User: The target is 5-carboxymethyl-2-hydroxymuconate Delta-isomerase from Pseudoalteromonas.

Target sequence: MPHFILEHSANLPIETEALVSQVQQFACACGLFDPTSVKTRAVAFEHFQLGDGKQGFIHLQIHMMAGRTLEQKQMLTEGALKLLLAKVGEHFALSVHCYDLLSDIYRKN

Starting nanobody, numbered sequentially along the chain: QVQLVESGGGLVQAGGSLRLSCAASGYTSSIVWMGWYRQAPGKERELVAGITASGDYTYYADSVKGRFTISRDNAKNTVYLQMNSLKPEDTAVYYCAALTSTSGYEHYWGQGTQVTVSS

Reply: All structures and effects here come from a prediction model, not measurement, so real binding may differ.

User: What do the binder replacements Thr58Val and Tyr105Leu do as a first step?

Reply: They are predicted to improve binding, and this design becomes the parent for further replacements. In CDR3, Tyr105 lies against target Met65, Gly67 and Arg68, whereas the smaller leucine meets Phe33 and Asp34. Position 58 keeps its backbone hydrogen bond to target Gln25. Binder Tyr57 also gains contact with target Gln24, and binder Ser101 a hydrogen bond to Asp34. Neither replacement can be credited alone.

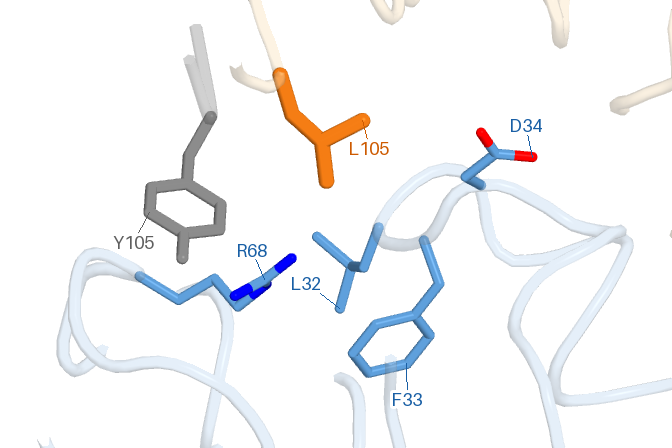
Tyr105Leu near target Leu32, Phe33, Asp34 and Arg68, with the old binder overlaid on the new pose, the old side chain gray, the new orange and target residues blue. These views use one predicted model apiece and draw its polar contacts as dashes; the text counts only contacts that most of the models share.

User: What about Trp33Met with Ser101Val?

Reply: Computed binding goes down sharply, so the parent stays. Binder Trp33, in CDR1, covers target Ala29, Cys30 and Gly31 and hydrogen-bonds to the Ala29 backbone, while binder Ser101 bonds to Asp34. The variant has no reliable placement, perhaps because neither new side chain can donate those hydrogen bonds.

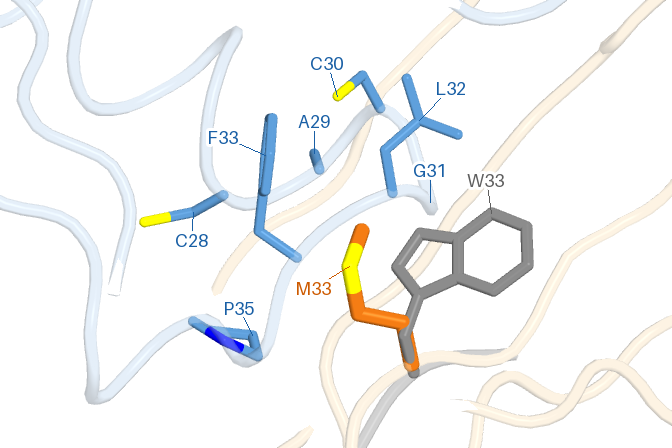
Trp33Met overlaid on the parent's pose, near target Ala29, Cys30 and Gly31.

User: And Tyr57Ala with Tyr59Thr?

Reply: This step is predicted to be very damaging. In the parent's CDR2, Tyr57 rests on target Gln24, Gln25 and Cys28, and Tyr59 on Phe26 and Ala29. No convincing complex emerges; the small replacements probably cannot cover this helix as the rings do.

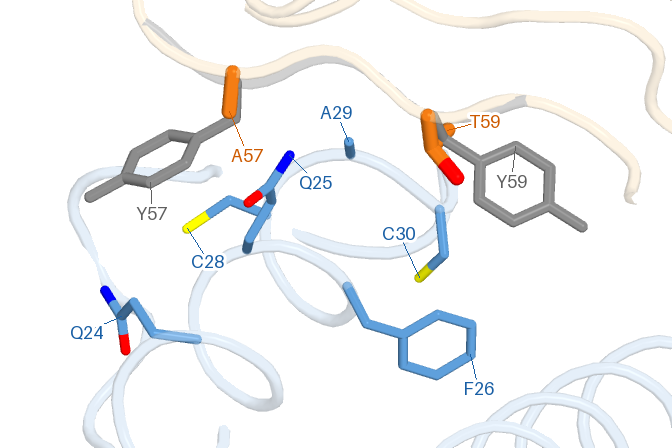
Tyr57Ala and Tyr59Thr overlaid on the parent's pose, near target Gln24, Gln25, Phe26, Cys28 and Ala29.

User: How do Gly50Ala and Tyr59Arg fare?

Reply: They are expected to hurt greatly, leaving the binder's position uncertain. Binder Gly50 just grazes target Ala29, so an added methyl group might crowd that spot. Arginine, meanwhile, brings charge to the largely nonpolar patch under Tyr59. Either could be responsible.

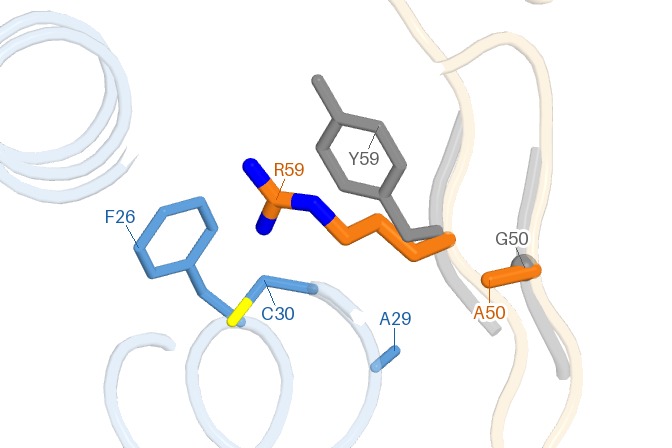
Tyr59Arg and Gly50Ala overlaid on the parent's pose, near target Phe26, Ala29 and Cys30.

User: What does Thr102Ser do?

Reply: It is predicted to be tolerated, with essentially no change, and is not carried forward. Neither side chain at this CDR3 position touches the target consistently, which may explain why the methyl group matters little.

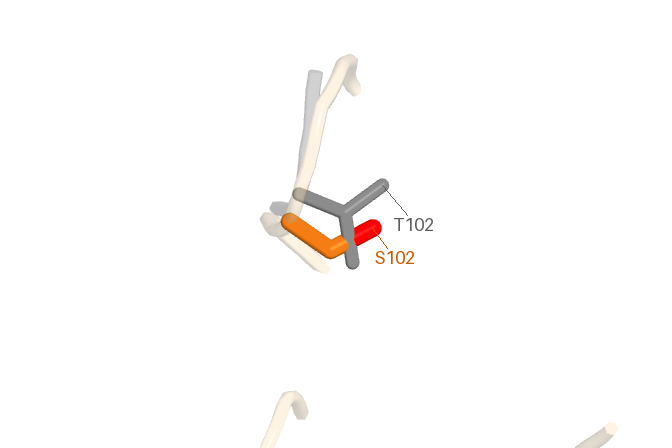
Thr102Ser, with no target residue close enough to draw.

User: And Ser101Lys?

Reply: Computed binding goes up, making this the parent. Serine's hydrogen bond to target Asp34 becomes a salt bridge, and pairing opposite charges plausibly supplies the gain. It comes even though binder Val32 loses contact with Asp34 and framework Glu44 sits near the similarly charged target Glu71.

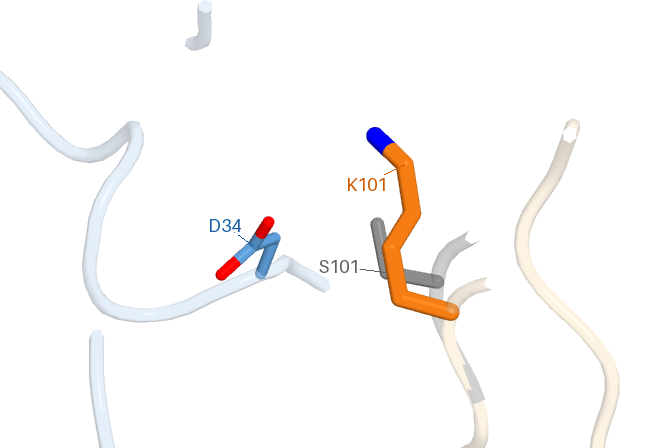
Ser101Lys beside target Asp34.

User: What happens with Thr52Ile, Ser54Thr and His107Tyr?

Reply: The combination is predicted to strengthen binding and becomes the parent. In CDR2, Ile52 keeps threonine's contacts with target Cys28 and Pro35 and adds Ala29, a nonpolar setting that should suit it. Position 54 has no lasting contact either way. In CDR3, Tyr107 hydrogen-bonds to the backbone of target Gly31, as histidine does. Binder Leu105 settles against Asp34, while binder Leu47 and Leu99 lose their packing against target Met75 and Phe33, respectively. This step does not separate the individual contributions.

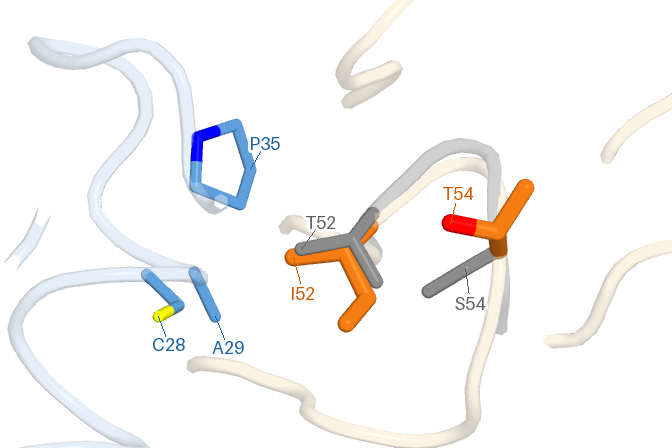
Thr52Ile and Ser54Thr with target Cys28, Ala29 and Pro35.

User: What about Tyr107Phe?

Reply: It is predicted to weaken binding and is set aside. Without the hydroxyl, the ring only brushes target Gly31. The lost hydrogen bond is the likely cost, and binder Leu99 regaining contact with target Phe33 apparently does not compensate.

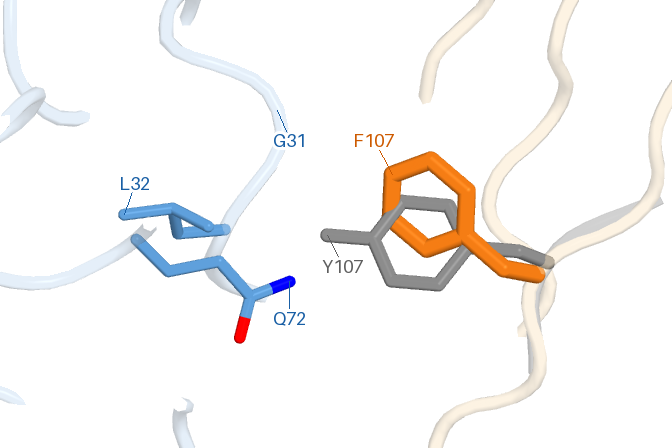
Tyr107Phe near target Gly31, Leu32 and Gln72.

User: And Tyr59Asn with Tyr107His?

Reply: Computed binding goes down. Binder Tyr59 spans target Phe26, Ala29 and Cys30, but asparagine reaches only Ala29. His107 keeps the bond to target Gly31, and binder Leu99 again meets Phe33. Reduced coverage of the helix is a plausible cause, though histidine may contribute.

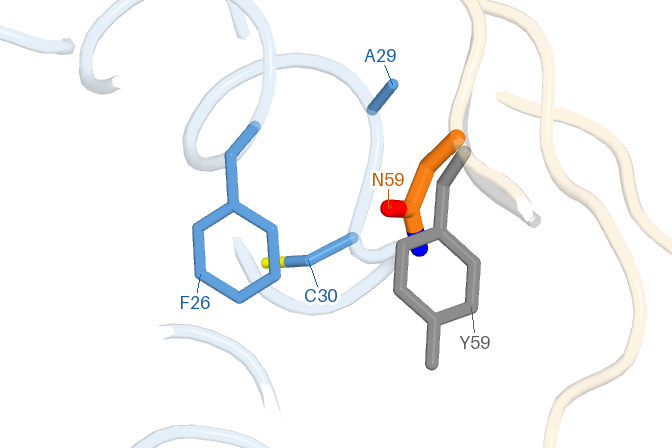
Tyr59Asn near target Phe26, Ala29 and Cys30.

User: What comes of Trp33Val, Gly50Met and Tyr107Asn?

Reply: They are predicted to impair binding severely, and no dependable arrangement is found. Valine lacks tryptophan's broad ring and its hydrogen bond to target Ala29, methionine adds bulk beside that same residue, and asparagine may be too short to reach target Gly31.

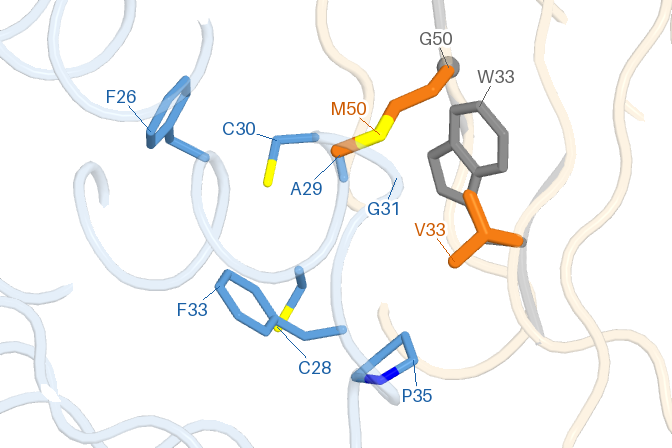
Trp33Val and Gly50Met overlaid on the parent's pose, near target Ala29, Cys30 and Gly31.

User: How about Tyr57Asn, Leu99Phe and Tyr107Val?

Reply: This step is expected to hurt badly. It removes the ring lying on target Gln24, Gln25 and Cys28, along with the hydroxyl bonded to Gly31. It also enlarges CDR3's Leu99, which only skims the target loop from Gly31 to Phe33. The new contacts are too uncertain to assign blame.

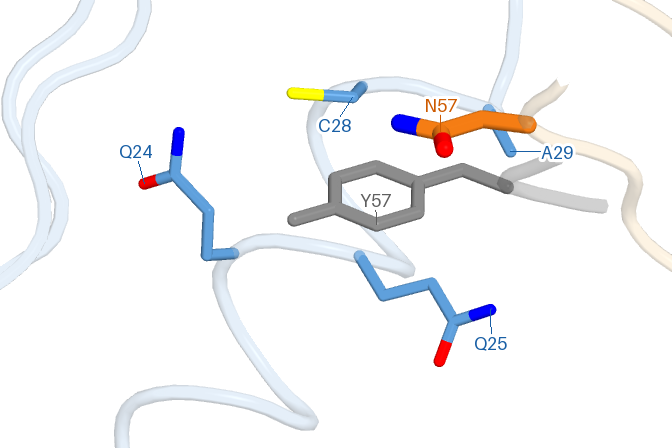
Tyr57Asn near target Gln24, Gln25, Cys28 and Ala29.

User: And Val32Lys, Leu99Trp and Lys101His?

Reply: Computed binding falls steeply, without a credible bound structure. Binder Val32 sits against target Pro35, where a charge may be unwelcome, and tryptophan may crowd the target loop. Histidine gives up most of Lys101's charge, although in this parent the lysine makes only marginal contact with target Asp34.

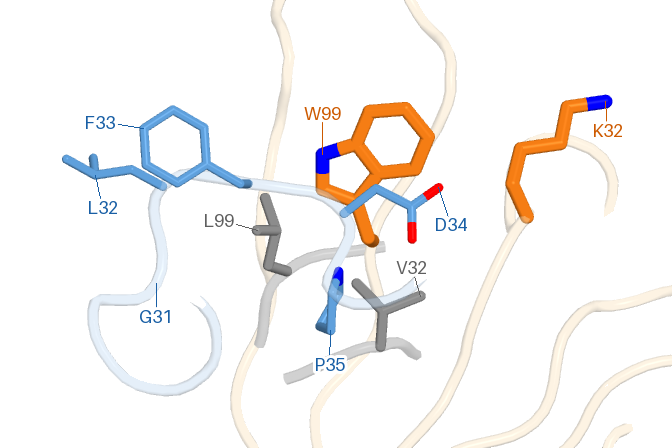
Leu99Trp and Val32Lys near target Gly31 through Pro35.

User: What do Leu99Phe and Tyr107Leu do together?

Reply: The pair is predicted to be highly damaging, and the binder cannot be placed reliably. Leucine's side chain cannot hydrogen-bond to target Gly31, and phenylalanine may fit poorly beside target Leu32 and Phe33.

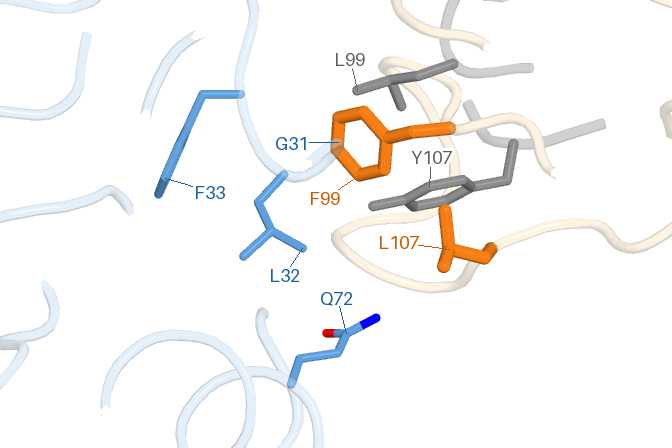
Leu99Phe and Tyr107Leu near target Gly31, Leu32, Phe33 and Gln72.

User: What about Tyr57Ile, Leu99Trp and Tyr107Asn?

Reply: They are predicted to weaken binding greatly, with no trustworthy complex to inspect. Isoleucine is nonpolar but may not reproduce tyrosine's flat contact with the target helix. The other replacements add bulk by the target loop and put the Gly31 bond at risk.

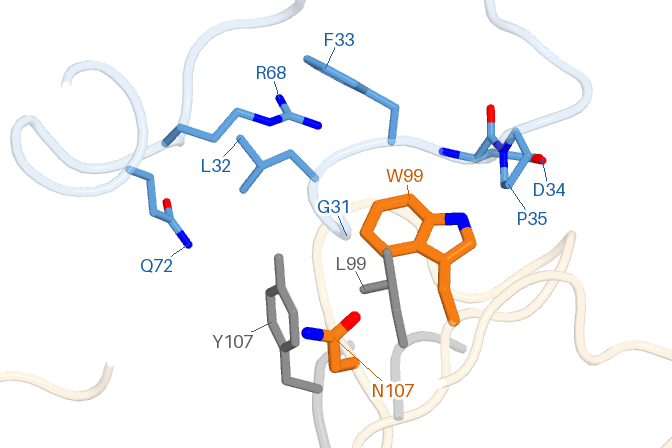
Leu99Trp and Tyr107Asn near target Gly31 through Pro35, Arg68 and Gln72.

User: And Leu105Lys?

Reply: This replacement alone is expected to hurt severely. Leu105 nestles against target Phe33 and Asp34. Lysine might seem a partner for the aspartate, yet the variant finds no well-defined position, suggesting that this spot favors uncharged packing.

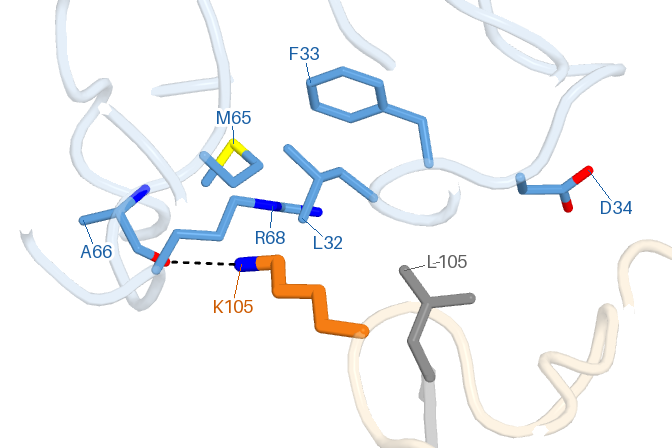
Leu105Lys near target Leu32, Phe33, Asp34, Met65 and Arg68.

User: What happens with Lys101Ser and Tyr107His?

Reply: Computed binding goes down sharply, and the parent stays. Both replacements restore starting residues. Ser101 hydrogen-bonds to target Asp34, which the lysine only grazes, and His107 keeps the bond to target Gly31. These contacts do not explain so large a drop.

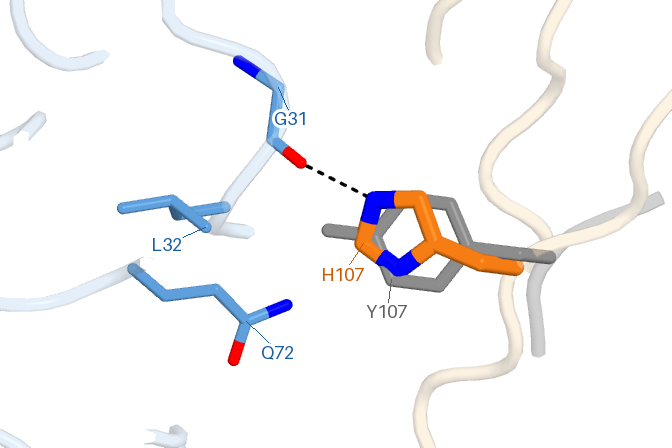
Tyr107His near target Gly31, Leu32 and Gln72.

User: Which design comes out best overall?

Reply: The one carrying Thr52Ile, Ser54Thr, Thr58Val, Ser101Lys, Tyr105Leu and His107Tyr. Its predicted binding is far better than the starting nanobody's, and its interface is modelled with confidence.

Final sequence: QVQLVESGGGLVQAGGSLRLSCAASGYTSSIVWMGWYRQAPGKERELVAGIIATGDYVYYADSVKGRFTISRDNAKNTVYLQMNSLKPEDTAVYYCAALTKTSGLEYYWGQGTQVTVSS

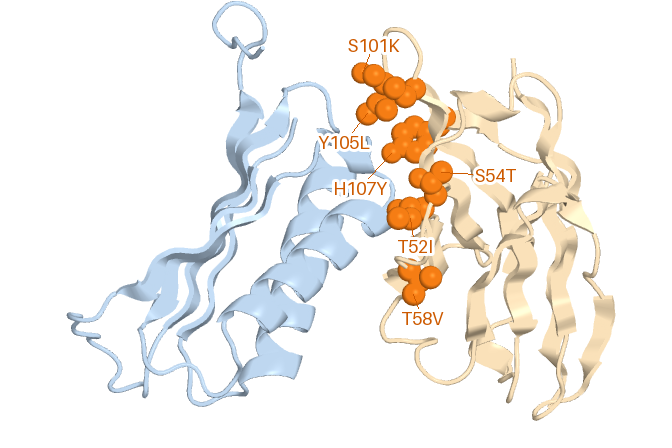
The whole final complex, with the target pale blue, the binder pale orange and side chains that differ from the start as orange spheres.

User: What does this target want from a binder?

Reply: The predictions favor broad aromatic and nonpolar coverage of the target's helical stretch from Gln24 to Cys30. Binder Trp33, Tyr57 and Tyr59 provide it, supported by Ile52 and Leu47, while Val32 meets target Pro35. They also favor hydrogen bonds to the target backbone, from Trp33 to Ala29 and from Tyr107 to Gly31. Along the target loop, they prefer leucine at binder position 105 against Phe33, and lysine at 101 near Asp34, although its salt bridge does not persist.

The clearest things to avoid in the binder are lysine at 105 and loss of the hydroxyl at 107. The predictions also disfavor replacing the aromatics at 33, 57 and 59, enlarging Gly50 or Leu99, and putting lysine at 32, though that evidence comes only from combined replacements.